Side-chain substitutions in a nanobody against an antibiotic biosynthesis monooxygenase

The target was an antibiotic biosynthesis monooxygenase from Gammaproteobacteria.

Target sequence: MSYQLIVQFKVKDGKADQFVEIMQNAKSRIAEAPGCQGVEVLLSADNPNKVVLSEVWETTELHDQYAAKMRESGSMDQMATFLDGMPESEIFEIK

Starting nanobody, numbered sequentially along the chain: DVQLQASGGGSVQAGGSLRLSCVASQNIVRFISMGWYRQVPGSQRERVALIFYGVPFYAGSVEGRFTISRDNAKNSIYLQMNNLKPEDSAVYYCRAQKRRTYWGQGTQVTVSS

Predicted complex (target, then binder):
Amino acid sequence: MSYQLIVQFKVKDGKADQFVEIMQNAKSRIAEAPGCQGVEVLLSADNPNKVVLSEVWETTELHDQYAAKMRESGSMDQMATFLDGMPESEIFEIK
Amino acid sequence: DVQLQASGGGSVQAGGSLRLSCVASQNIVRFISMGWYRQVPGSQRERVALIFYGVPFYAGSVEGRFTISRDNAKNSIYLQMNNLKPEDSAVYYCRAQKRRTYWGQGTQVTVSS
Repeated sequence: MSYQLIVQFKVKDGKADQFVEIMQNAKSRIAEAPGCQGVEVLLSADNPNKVVLSEVWETTELHDQYAAKMRESGSMDQMATFLDGMPESEIFEIK
Repeated sequence: DVQLQASGGGSVQAGGSLRLSCVASQNIVRFISMGWYRQVPGSQRERVALIFYGVPFYAGSVEGRFTISRDNAKNSIYLQMNNLKPEDSAVYYCRAQKRRTYWGQGTQVTVSS
């Protein structure tokens, strides 16, 4: 019944450490959101500019409510300045 | 289900402008992303521009020439395409992501030299 959101970010050269720090701060806020069951920030072992955010949500509706709040906060605007391309995302059902 | 209706394609000479529109059947505030992809025959669809959590992103080949925007009240996104080049010729598709990915019908953009 749980859902996992995977978001892949391509970070500008030399910016991965700063971006990961920002994502760790965001992780704390996401983990407090209603319906969030887990958050992880992952750095690719092979690609130093590839960062993954993994979020586990009880329902997609609760994630949708968080997404609306995130847009209002402006947090993505700051993260976008570190990115070298469009993020990719997919939602999975956890069996 | 989400229905996406794309429009605004057409023919234009190089250097010209076009504006694409995509209307969603649901409130677009809840979408993770909405954006535009394009495809030439024989190739995979490529990402052109998207709004991800409210922030616009662009492919390098169109940055500075294309502007994506949205109007939440009209459940619509737009792609303003300026300084069009022949290599911009393609079928343009609107894509939205929520729990699932939804695609609109394509709209043809043709740029002649």

None of these binders was made or assayed; all structures and effects on binding are predictions.

In the first step, R99N was flagged as a possible affinity gain. In the binder's CDR3, Arg99 had packed against target Tyr3 and Thr60 and formed a salt bridge with Glu93. The small, neutral Asn99 kept only Thr60, while binder Ile32 gained contact with target Leu5. The salt bridge was apparently dispensable, and this variant became the current lead.

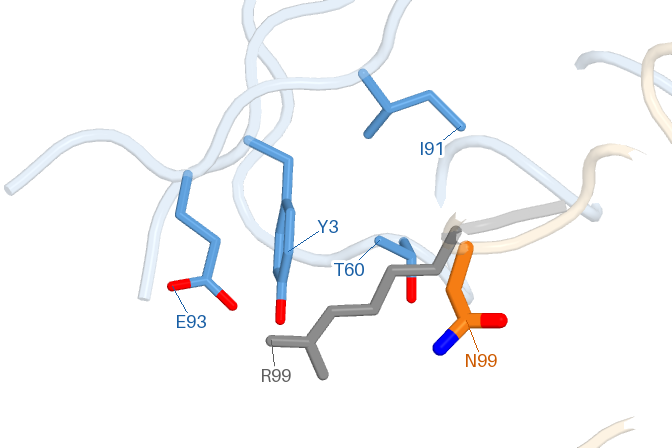
R99N near target Tyr3, Thr60, Ile91 and Glu93, with the old side chain gray, the new one orange and target residues blue. The close-ups each come from a single predicted structure, whose polar contacts are dashed; the discussion ignores those that don't recur across predictions.

As a result of G54I, predicted affinity fell sharply. Gly54 in CDR2 had only grazed target Arg71, whereas isoleucine packed against Arg71 and Gly74. Binder Tyr53 gained a backbone hydrogen bond to Arg71 but lost its bond to target His63, and binder Val55 left target Asp77. The branched side chain probably displaced its neighbors, and the lead was retained.

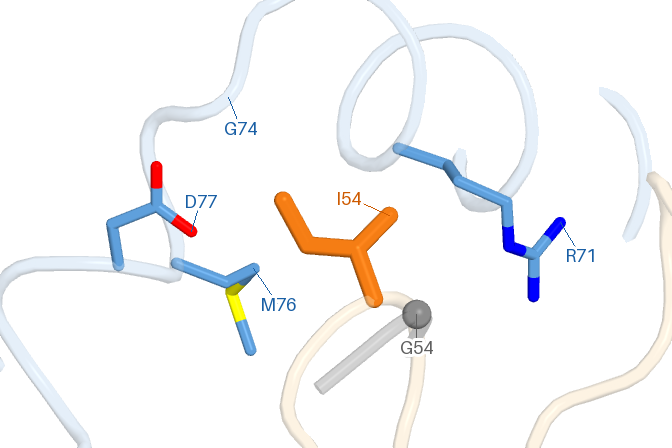
G54I with target Arg71, Gly74, Met76 and Asp77.

Taken together, F52L+Y53L gave a variant expected to bind far less tightly than the current lead. Binder Phe52 had reached target Val7, Met76 and Pro87, but leucine touched only Pro87. Binder Leu53 kept Met76 while losing tyrosine's hydrogen bond to His63 and its packing on Ala67 and Met70. Removing both rings plausibly left this largely hydrophobic surface underfilled, although their separate effects were unresolved.

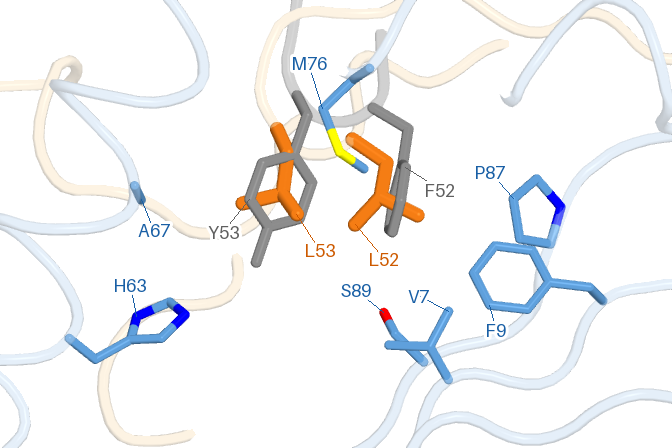
F52L+Y53L with target Val7, His63, Ala67, Met76 and Pro87.

The predicted verdict on F57W+N99D was, in brief, much worse. In CDR2, Trp57 kept phenylalanine's contacts with target Ala80, Leu83, Met86 and Pro87 and added Gly85, while binder Asp99 still packed against Thr60. The contacts did not explain the loss. Either the larger ring or a negative charge near target Glu93 could have been responsible, and neither was kept.

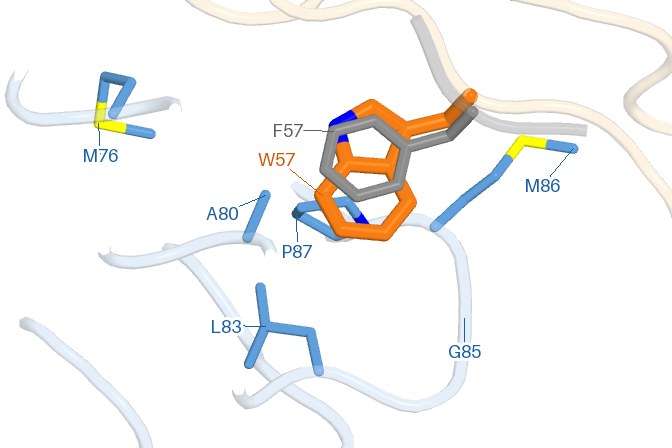
F57W with target Ala80, Leu83, Gly85, Met86 and Pro87.

Next came F52M+K98Y, which tended to leave modelled binding about where it was. Binder Met52, like leucine, retained only target Pro87. In CDR3, Lys98 had packed against target Asp64; tyrosine hydrogen-bonded to it and packed against Thr60, and binder Arg30 exchanged packing on Asp64 for a salt bridge. These polar gains may have offset the lost packing. The lead did not change.

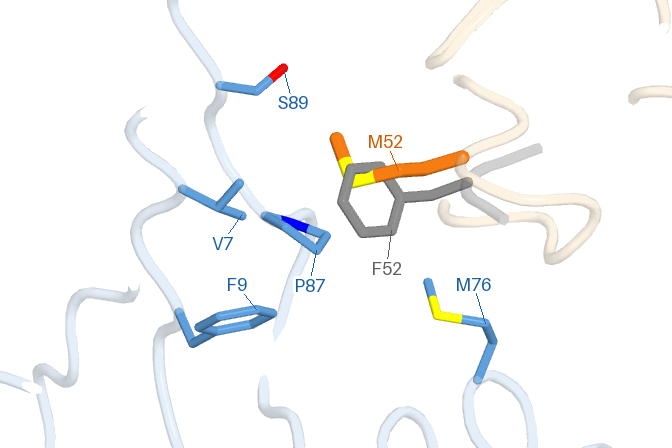
F52M with target Val7, Phe9, Met76, Pro87 and Ser89.

Y53H+Y58W was flagged as a possible gain in affinity. Binder His53 gave up tyrosine's contacts with target His63, Ala67 and Met70, kept Met76, and both packed against and hydrogen-bonded to Arg71. Position 58 of CDR2 only brushed target Met86 with either ring. Binder Val29 lost its backbone bond to Arg71 and Ile32 its contact with Leu5, but binder Arg70 no longer lay near the like-charged Arg71. A neutral imidazole can accept a hydrogen bond from arginine, which may have helped, though neither substitution was isolated. Both entered the current lead.

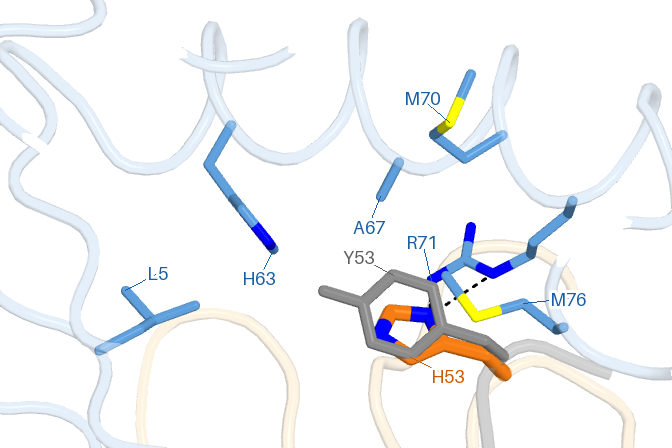
Y53H with target His63, Ala67, Met70, Arg71 and Met76.

With F31R, predicted affinity decreased steeply. Phe31 in CDR1 had made a backbone hydrogen bond to target Arg71; arginine instead packed against Asp64 and formed a salt bridge with it. Binder Ile32 regained Leu5, but His53 lost both interactions with Arg71. The new ion pair seemingly could not repay the weakened hold on Arg71, and it was discarded.

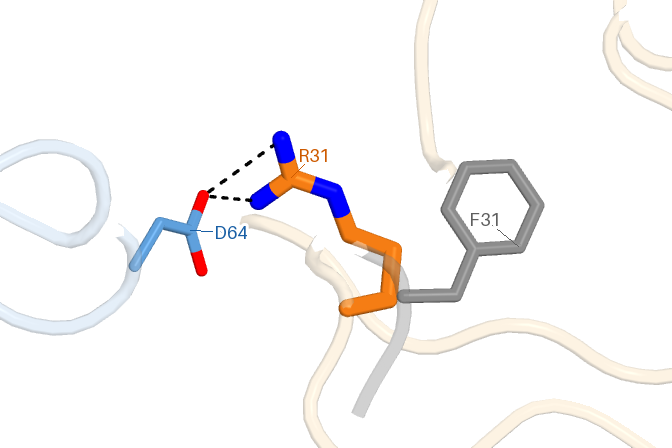
F31R with target Asp64.

The H53S+K98Y variant, for its part, was expected to bind much less tightly than the current lead. Binder Ser53 kept target Met76 but lost Arg71. Binder Tyr98 packed against and hydrogen-bonded to Asp64, where lysine had only skimmed Ile91, and binder Val29 and Ile32 recovered their contacts with Arg71 and Leu5. Since K98Y had earlier appeared in a neutral pair, the short serine was the likelier, though unproven, cause.

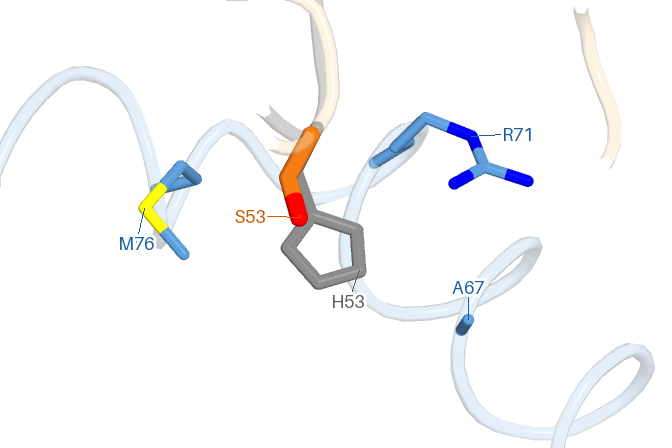
H53S with target Ala67, Arg71 and Met76.

For I32L+W58Y, the prediction could be summed up as far worse. Ile32 in CDR1 had packed against target His63 and Ile91, whereas leucine only grazed Leu5, His63, Arg71 and Ser89. Restoring binder Tyr58 left the marginal Met86 contact unchanged. New contacts from binder Val29 to Arg71 and His53 to Ala67 did not compensate. Isoleucine's branching may have fitted better, but the reversion could also have contributed.

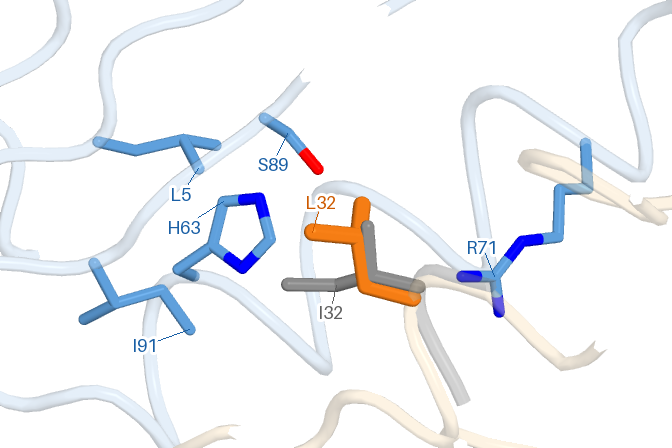
I32L with target Leu5, His63, Arg71, Ser89 and Ile91.

The following step, R30K+L50E, worsened modelled binding considerably. In CDR1, Arg30's backbone bond to target Arg71 gave way to lysine packing on Asp64. In CDR2, Leu50 had packed against target Met86, while glutamate scarcely reached Met86 or Pro87. Binder Val29 gained a backbone bond to Arg71 and framework Arg47 a salt bridge with Glu88, yet the pair was dropped. A carboxylate beside a hydrophobic loop was one plausible cost.

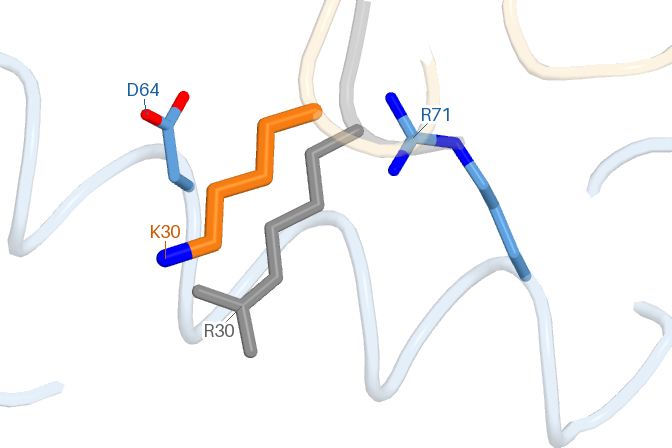
R30K with target Asp64 and Arg71.

F52Y was flagged as probably making little difference to predicted affinity. Binder Tyr52 kept phenylalanine's packing on target Val7 and Pro87 and added Met76. Its hydroxyl appeared to be tolerated without finding a hydrogen-bond partner on the target, and the lead stood.

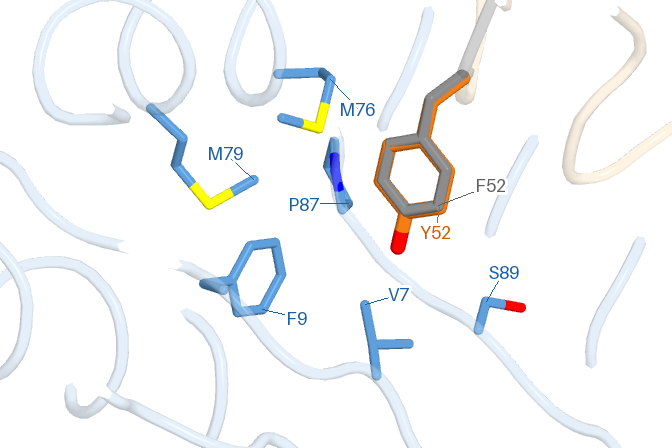
F52Y with target Val7, Phe9, Met76, Met79, Pro87 and Ser89.

As a result of F52W+Q97L, computed affinity increased. Binder Trp52 extended the packing from target Val7 and Pro87 to Phe9, Met76 and Met79, and hydrogen-bonded to Ser89. In CDR3, Gln97 had bonded to the backbone and side chain of Ser89; leucine instead packed against Ser89 and Ile91, while binder Arg95 took over the backbone bond. Together they seemed to enlarge the hydrophobic contact while keeping Ser89 satisfied, and both were carried into the current lead.

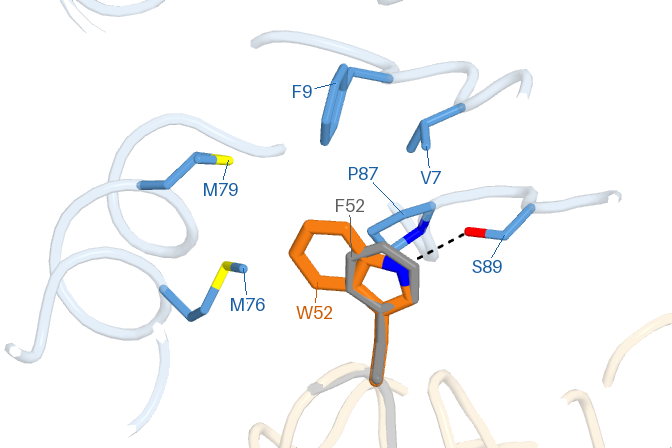
F52W with target Val7, Phe9, Met76, Met79, Pro87 and Ser89.

Taken as a pair, R95L+L97R was predicted to bind far more weakly than the current lead. Binder Leu95 made no steady target contact. Binder Arg97 assumed the bond to the Ser89 backbone and packed against Ser89, but lost Ile91. Binder Arg30 also lost Asp64, and Phe57 traded Ala80 for Gly85. Exchanging the charged and hydrophobic side chains thus preserved the hydrogen bond but apparently disturbed the wider fit.

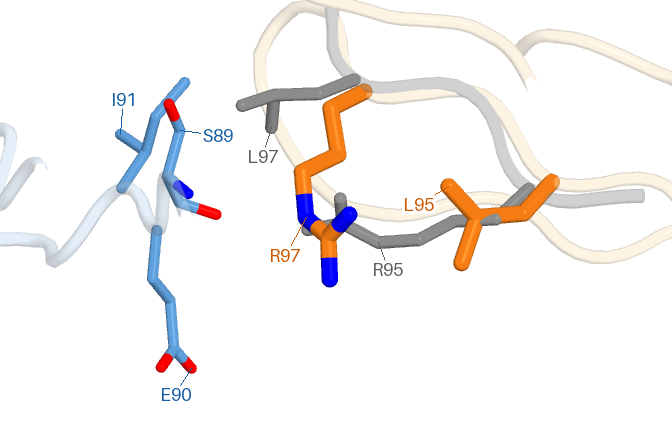
R95L+L97R with target Ser89, Glu90 and Ile91.

In a word, the predicted effect of V55L was neutral. Both side chains at this CDR2 position packed against target Met76 and Asp77, so the extra carbon seemed to reach nothing new. Valine was retained.

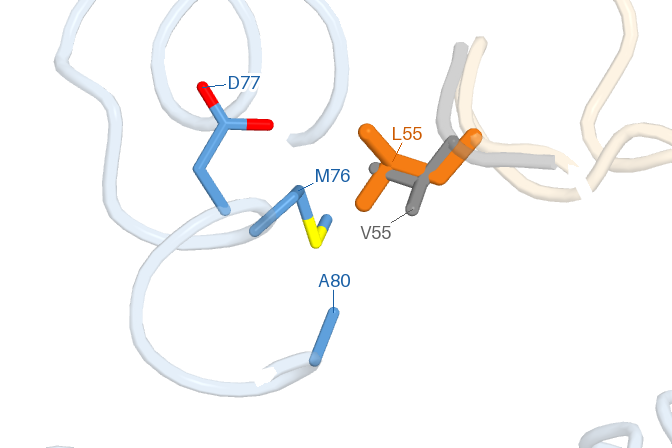
V55L with target Met76, Asp77 and Ala80.

H53R+F57I, considered next, greatly worsened modelled binding, and the variant could not be placed reliably on the target. Binder His53 had engaged target Arg71 and Met76, and Phe57 had covered Ala80, Leu83, Met86 and Pro87. Repulsion from Arg71 and the loss of a broad ring were reasonable but unconfirmed explanations.

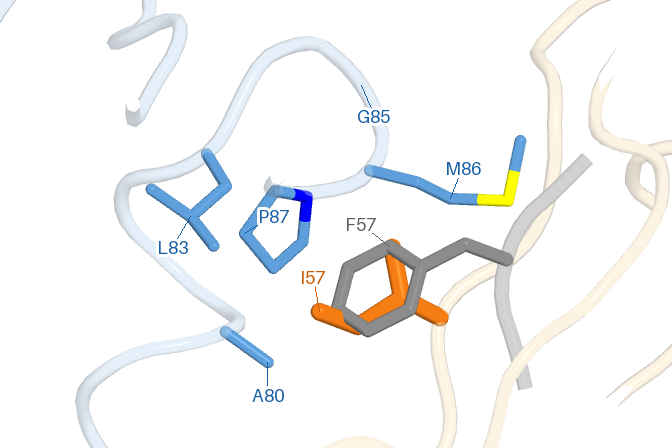
F57I with target Ala80, Leu83, Gly85, Met86 and Pro87.

I32Y+A59Y was flagged as a possible large affinity loss, again without a trustworthy binding geometry. Binder Ile32 had packed against target His63, and Ala59 in CDR2 had lain at the fringe of Met86. Either tyrosine may have been too bulky, but no new contacts could be assigned, and the lead was kept.

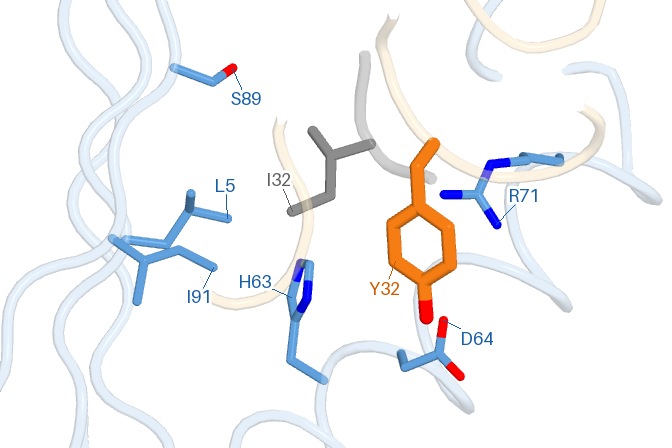
I32Y, laid onto the earlier design's pose, with target Leu5, His63, Asp64, Arg71, Ser89 and Ile91.

The best design overall combined R99N, Y53H+Y58W and F52W+Q97L. Its interface was modelled with confidence, and it was predicted to bind far better than the starting nanobody.

Final sequence: DVQLQASGGGSVQAGGSLRLSCVASQNIVRFISMGWYRQVPGSQRERVALIWHGVPFWAGSVEGRFTISRDNAKNSIYLQMNNLKPEDSAVYYCRALKNRTYWGQGTQVTVSS

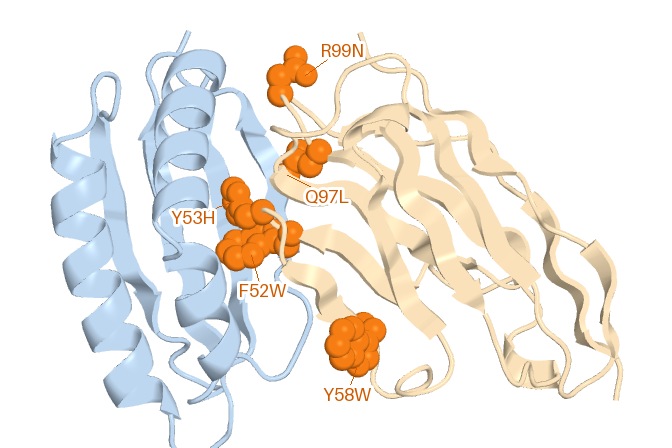
The final complex, with the target pale blue, the binder pale orange and side chains differing from the start as orange spheres.

Overall, the predictions favored hydrophobic coverage of the target's strands and adjoining helix and loop, supported by well-placed polar bonds. The preferred binder had tryptophan at 52 against target Val7, Phe9, Met76, Met79 and Pro87, together with leucine at 97 against Ile91 and arginine at 95 bonded to the Ser89 backbone. Binder Phe57 and Leu50 covered the loop around target Met86, whose backbone was held by framework Arg47, which also paired with Glu88. Along the helical surface, binder His53 and the backbones of Arg30 and Phe31 engaged target Arg71, Arg30 paired with Asp64, and Ile32 packed against His63. A modest aliphatic residue sufficed at 55, and neutral asparagine was favored over arginine at 99.

The predictions argued against isoleucine in place of Gly54 and arginine in place of Phe31. Less certainly, because these substitutions came in pairs, they disfavored leucine, serine or arginine at 53, acidic residues at 50 or 99, replacing Ile32 or Phe57, and exchanging the side chains at 95 and 97. An additional salt bridge was no guarantee of better predicted binding, particularly when it came at the expense of contacts with target Arg71.